Substitutions in a nanobody against an endonuclease domain-containing protein

The site on this endonuclease domain-containing protein from Pseudomonadota poses a mixed chemical problem. Lysines and arginines lie among aromatic and aliphatic side chains, so a binder has to cover nonpolar surface while giving partners to the charges it shields from water.

Target sequence: MGFLKYEKRLTTLARANRKAPTPAENLLWQKVLRSRQFDGHKFHRQKPIGPYVVDFYCAELKLVIEVDGDSHAEQAEYDAQRTAFLGSHGLHVLRYANRDILNNLPSVFEHLQTQLETP

Starting nanobody: QVQLVESGGGLVQAGDSLRLSCAASGRNSSLYTNGWFRQALGKEREFVAVIYLGDGKTYYTDSVKGRFTISRDNAKNTVYLQMNSLKPEDTAVYYCARGIITEGDDPSDESEYWYWGQGTQVTVSS

Predicted structure:
Amino acid sequence: MGFLKYEKRLTTLARANRKAPTPAENLLWQKVLRSRQFDGHKFHRQKPIGPYVVDFYCAELKLVIEVDGDSHAEQAEYDAQRTAFLGSHGLHVLRYANRDILNNLPSVFEHLQTQLETP
Amino acid sequence: QVQLVESGGGLVQAGDSLRLSCAASGRNSSLYTNGWFRQALGKEREFVAVIYLGDGKTYYTDSVKGRFTISRDNAKNTVYLQMNSLKPEDTAVYYCARGIITEGDDPSDESEYWYWGQGTQVTVSS
Repeated sequence: MGFLKYEKRLTTLARANRKAPTPAENLLWQKVLRSRQFDGHKFHRQKPIGPYVVDFYCAELKLVIEVDGDSHAEQAEYDAQRTAFLGSHGLHVLRYANRDILNNLPSVFEHLQTQLETP
Repeated sequence: QVQLVESGGGLVQAGDSLRLSCAASGRNSSLYTNGWFRQALGKEREFVAVIYLGDGKTYYTDSVKGRFTISRDNAKNTVYLQMNSLKPEDTAVYYCARGIITEGDDPSDESEYWYWGQGTQVTVSS
């Protein structure tokens, strides 16, 4: 009783102190991921995994979702290293561009659904 | 793929001690967290203890604090639960679980764990 109550309160306070999300991150979170909206799965925002903090994470699906801004050549190499690290630990990484989330969220949602229907 | 196998359960009398082992096969990483859960007959499974394999920090549910100690041997990819001063209320199937739990996460939330063992029965008679 006390452990669960204390832990939940601390978790809530820690999440309230997170850096503000970008507009695309907030939209994906609010409309698709939060509160087990996506097929009952629990997603985390800003989840630390090794040397990285990933945008969204679901333990049940072993899934990382990354929201990328405009990509440049140097960002592509860094993202490849990040993806390789996450994959080496058994995580599946999906990436969506800011513009796709902001301008075409229904297509992002449908793409996400199709990725989880395929084993 | 990680597989977890619990051992060390059995029938003991109140006041006795037991040590449970959780042997993991496959990948071991300082990123992982191991937990112990237990499920008494007719009840929901509940959190017992957790250890972070990287820094060795531990947390316990209140009812086992001071009696149970979780520990790790990273070289053997094994986690232990030393259970002292056992009570009839500790009777349950004990499960080990492994996942990635970090600051802000609830270690008692079973959905945070990737892998689960088959369980080992601990029965404490009065």

All structures and binding outcomes here are computed, and none has been measured. Numbering is sequential along each chain and follows no antibody scheme. Every substitution is in the binder, and each trial is compared with the parent, the best design so far.

1. D106P/E112W is predicted to reduce affinity sharply. In the parent's CDR3, E112 forms a salt bridge with target K42 and a hydrogen bond with target H44, while D106 sits near the like charge of target E7. The variant has no reliable pose. Losing the E112 pairing or stiffening the loop with proline may outweigh any relief of repulsion, but the substitutions cannot be judged separately.

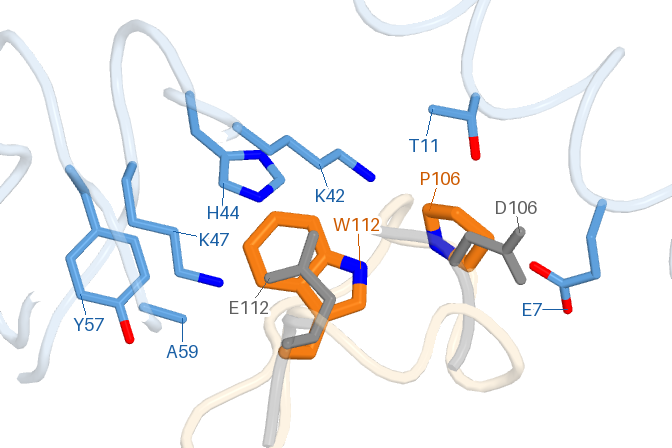
D106P/E112W is laid onto the parent's pose, with old side chains gray, new ones orange and target residues, including E7, K42 and H44, blue. Throughout, dashed lines are the polar contacts of just the one model drawn; the discussion ignores those that don't recur across predictions.

2. The binder with D105Y is expected to underperform the parent by a wide margin. This CDR3 aspartate hydrogen-bonds to target H44 and pairs with target K47, both on strands. With tyrosine, the binder cannot be placed confidently, which suggests that a bulky, neutral ring is a poor substitute for a compact anion here.

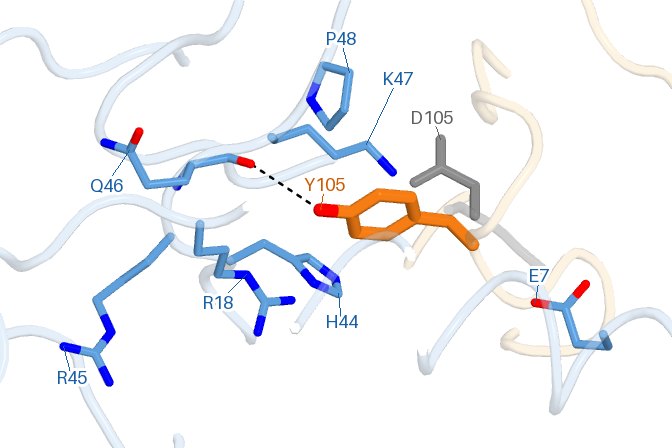
D105Y is shown with target residues including H44, R45 and K47.

3. The D109N variant is modelled as a far weaker binder than the parent. D109, in CDR3, forms a salt bridge with target K42, and no dependable pose emerges for the variant. Asparagine keeps nearly the same shape, so the missing charge is the likely cause.

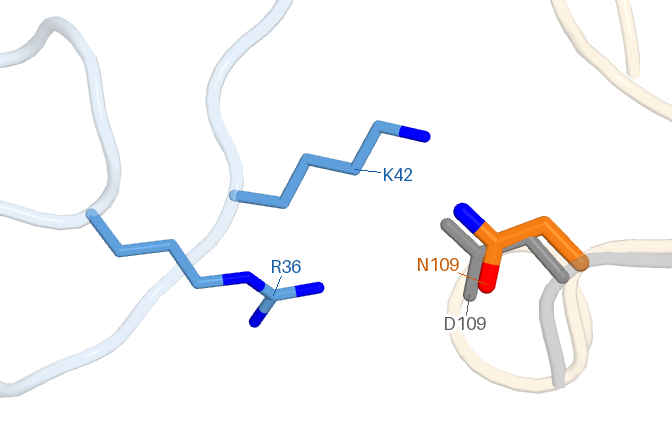
D109N is laid onto the parent's pose beside target R36 and K42.

4. Y32W is predicted to enhance affinity, and the variant becomes the parent. The CDR1 tyrosine has no persistent target contact, and the tryptophan only grazes target H89. The pose shifts: binder R27 loses its contact with target H89 and its hydrogen bond to the target S88 backbone, and the backbone of binder G104 lets go of target T11. The larger ring may help seat CDR1, though the contacts alone do not explain the gain.

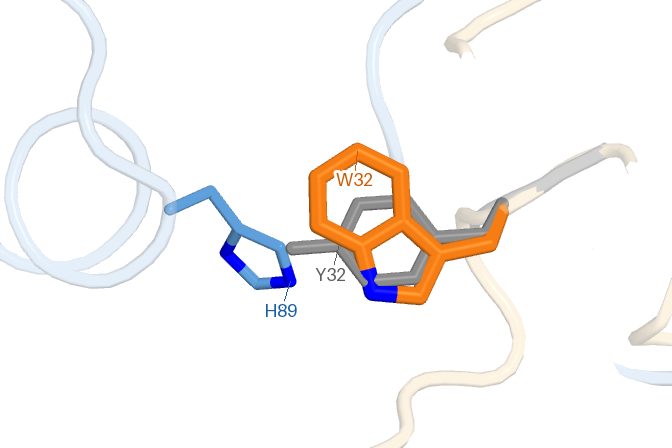
Y32W is shown near target H89, with the old binder laid onto the new pose.

5. The binder with L31M is computed to underperform the parent. In CDR1, leucine rests against target I49, F85 and H89, whereas methionine keeps only H89. Binder W114 also loses touch with that histidine. A branched side chain seems to fill this nonpolar patch better than a flexible, linear one.

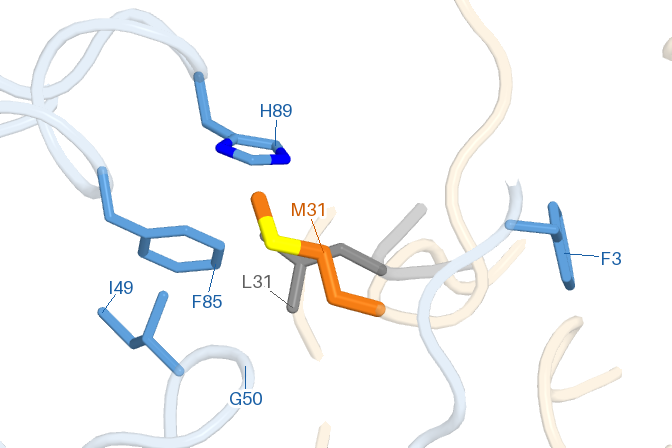
L31M is shown with target residues including I49, F85 and H89.

6. The S111H variant is predicted to bind far more weakly than the parent. The CDR3 serine lies against target E60, and histidine keeps that contact while adding a hydrogen bond. The pose moves, bringing binder R27 and S30 to target L4 and binder N28 to target F3. These added contacts do not account for the loss, but the ring may be too large for the parent's arrangement.

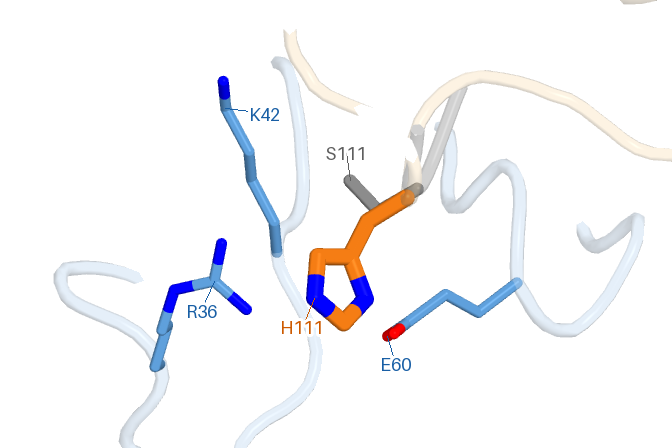
S111H is shown with target R36, K42 and E60.

7. Y52M is predicted to leave affinity about the same, so the parent stays. Neither side chain at this CDR2 position holds a target contact. In the shifted pose, binder I100 meets target I49, while binder W114 and Y115 lose target A59 and K62, respectively. These changes may roughly cancel.

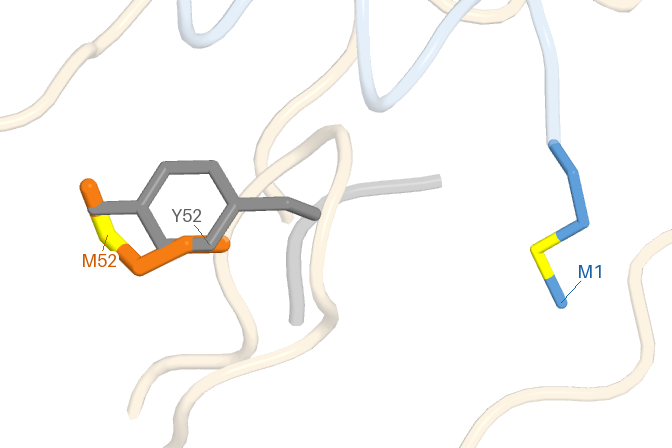
Y52M is shown with target M1.

8. The binder with D109S is expected to fall far short of the parent. Serine cannot replace the aspartate's salt bridge to target K42, and the variant's pose is uncertain. With both asparagine and serine faring badly, this position appears to need negative charge beyond simple polarity.

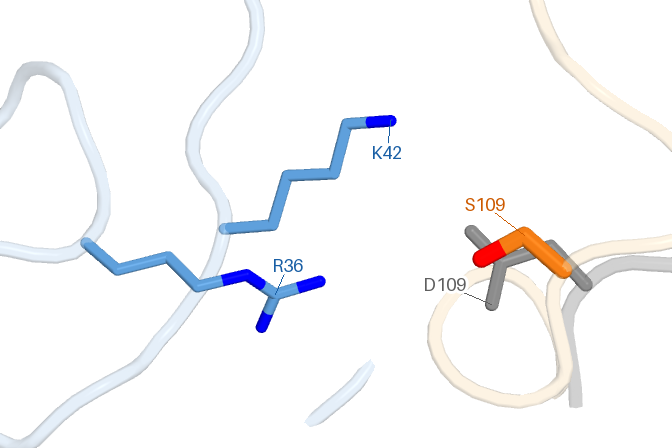
D109S is shown with target R36 and K42.

9. The K57N variant is modelled as a stronger binder and becomes the parent. The pose shifts, but neither residue at this CDR2 position consistently touches the target. Removing a positive charge may ease the approach to a basic site, although no direct contact explains the result.

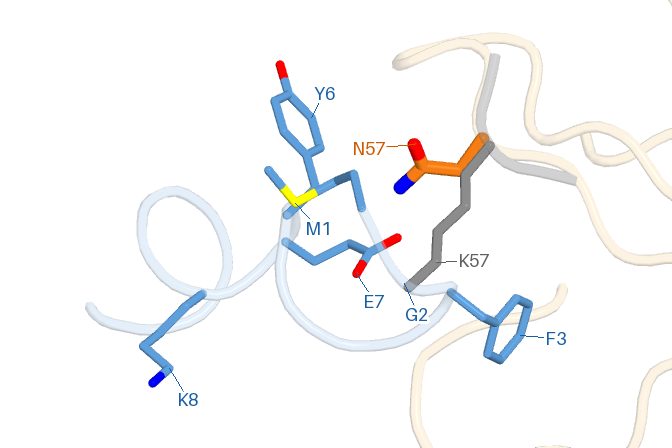
K57N is shown with target residues including F3, Y6 and K8.

10. E103Y is predicted to reduce affinity. Neither glutamate nor tyrosine makes a lasting target contact from this CDR3 position, so the cause is unclear. The ring's bulk could disturb the loop.

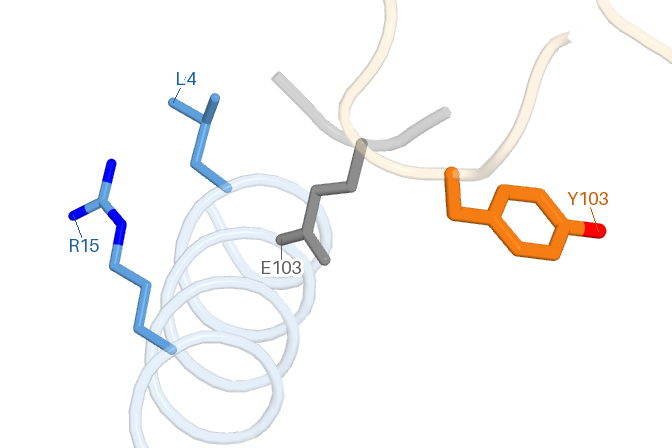
E103Y is shown with target L4 and R15.

11. The binder with Y52Q/W114Q is computed to outbind the parent, and both substitutions carry forward. Binder position 52 has no stable contact before or after. In CDR3, Q114 retains the tryptophan's hydrogen bond to target Y57 and its packing against target A59 and K62. It gives up packing against target H89, G90 and L91, but hydrogen-bonds to the H89 backbone and, through its own backbone, to K62. As the pose shifts, binder S29 and W32 settle against target H89, and binder S111 against target K42. An amide may suit this partly polar surface, but neither substitution can take the credit alone.

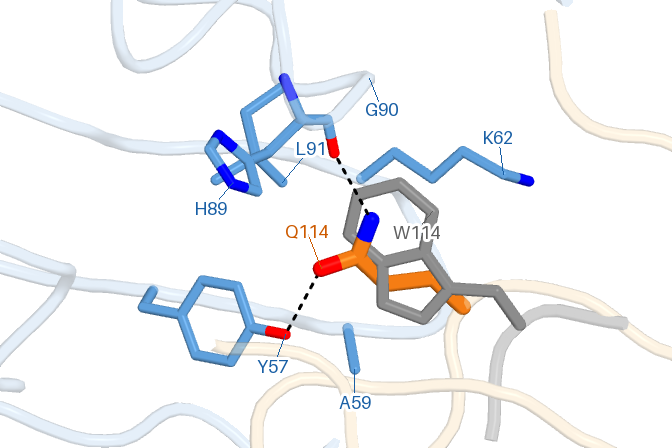
W114Q is shown with target residues including Y57, K62 and H89.

12. The N57E variant is predicted to bind much like the parent and is not kept. The pose moves, yet neither side chain engages the target steadily. Adding negative charge at this CDR2 position appears to offer nothing beyond removing the lysine.

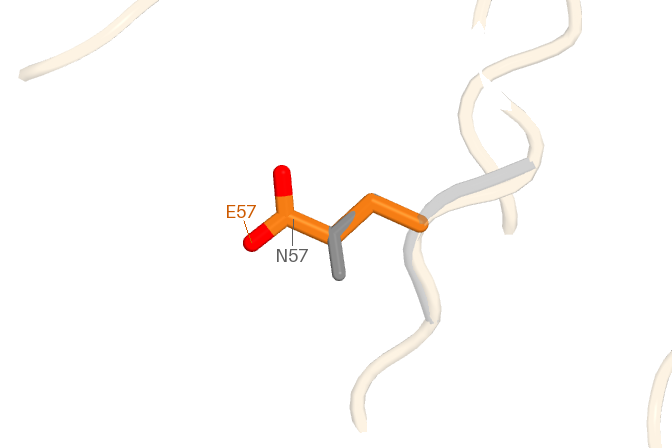
N57E is shown with the old binder laid onto the new pose and no target residue close enough to draw.

13. E103V is predicted to roughly preserve affinity, leaving the parent in place. In this parent, E103 forms a salt bridge with target R15. Valine instead leans on target L4, while binder T33, Q52 and N57 gain contact with target F3. The new packing plausibly offsets the lost ion pair. Valine is smaller than the tyrosine of trial 10, but the different parents limit that comparison.

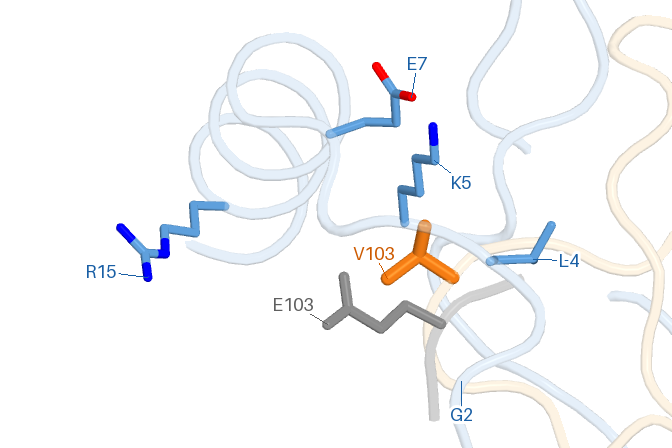
E103V is shown with target residues including L4 and R15.

14. The binder with S30E is expected to match the parent and is not carried forward. Although the pose shifts, neither residue at this CDR1 position keeps a target contact, so the added charge probably stays in water.

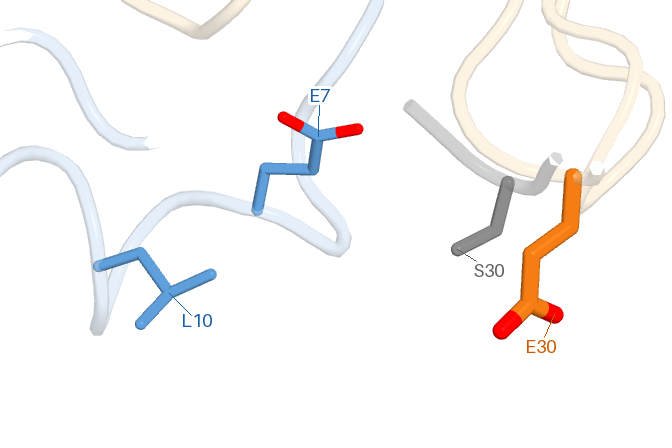
S30E is shown with target E7 and L10.

15. The D55E variant is about equal to the parent in predicted binding, and the parent stands. This CDR2 substitution lengthens the side chain and keeps its charge, with no sustained target contact either way. Binder N57 gains contact with target F3, to no evident benefit.

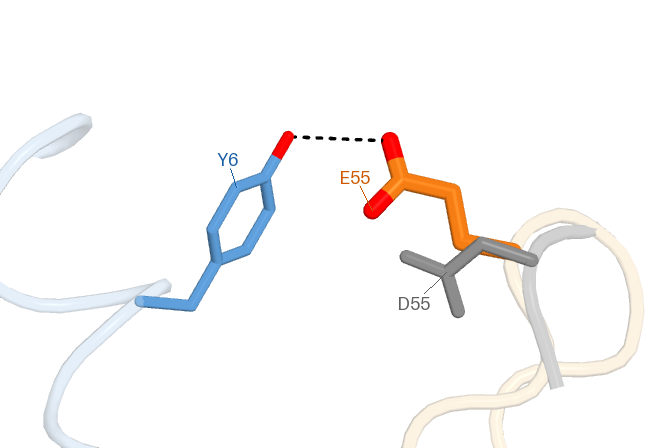
D55E is shown near target Y6, with the old binder laid onto the new pose.

The best design comes from trial 11 and carries Y32W/Y52Q/K57N/W114Q. It is predicted to bind far better than the starting nanobody, and its interface is modelled with confidence.

Final sequence: QVQLVESGGGLVQAGDSLRLSCAASGRNSSLWTNGWFRQALGKEREFVAVIQLGDGNTYYTDSVKGRFTISRDNAKNTVYLQMNSLKPEDTAVYYCARGIITEGDDPSDESEYQYWGQGTQVTVSS

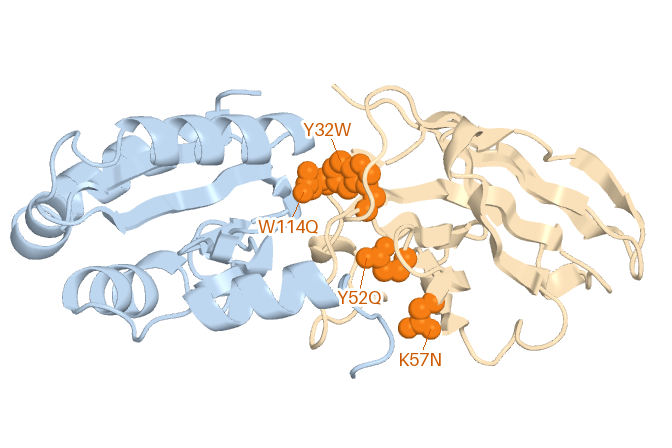
The final complex shows the target in pale blue and the binder in pale orange, with side chains that differ from the start as orange spheres.

The predictions favor an acidic CDR3 facing the target's basic residues. Binder D105 pairs with target K47, binder D109 with target R36 and K42, and binder E112 with target K42 and H44. The case for charge is clearest at position 109, while E112 is tested only alongside another substitution. Within this cluster, binder position 111 does better with a small serine than with histidine.

Around the charges, the models prefer branched leucine at binder position 31 against target I49, F85 and H89, and tryptophan at 32 beside target H89. They also favor a hydrogen-bonding glutamine at binder position 114, at least together with Q52, and a neutral or acidic residue over lysine at 57. Binder positions 30 and 55 tolerate glutamate without gain. The changes to avoid, by these predictions, are neutralizing the central CDR3 acids, putting methionine at 31, and introducing bulky rings at 103 or 111.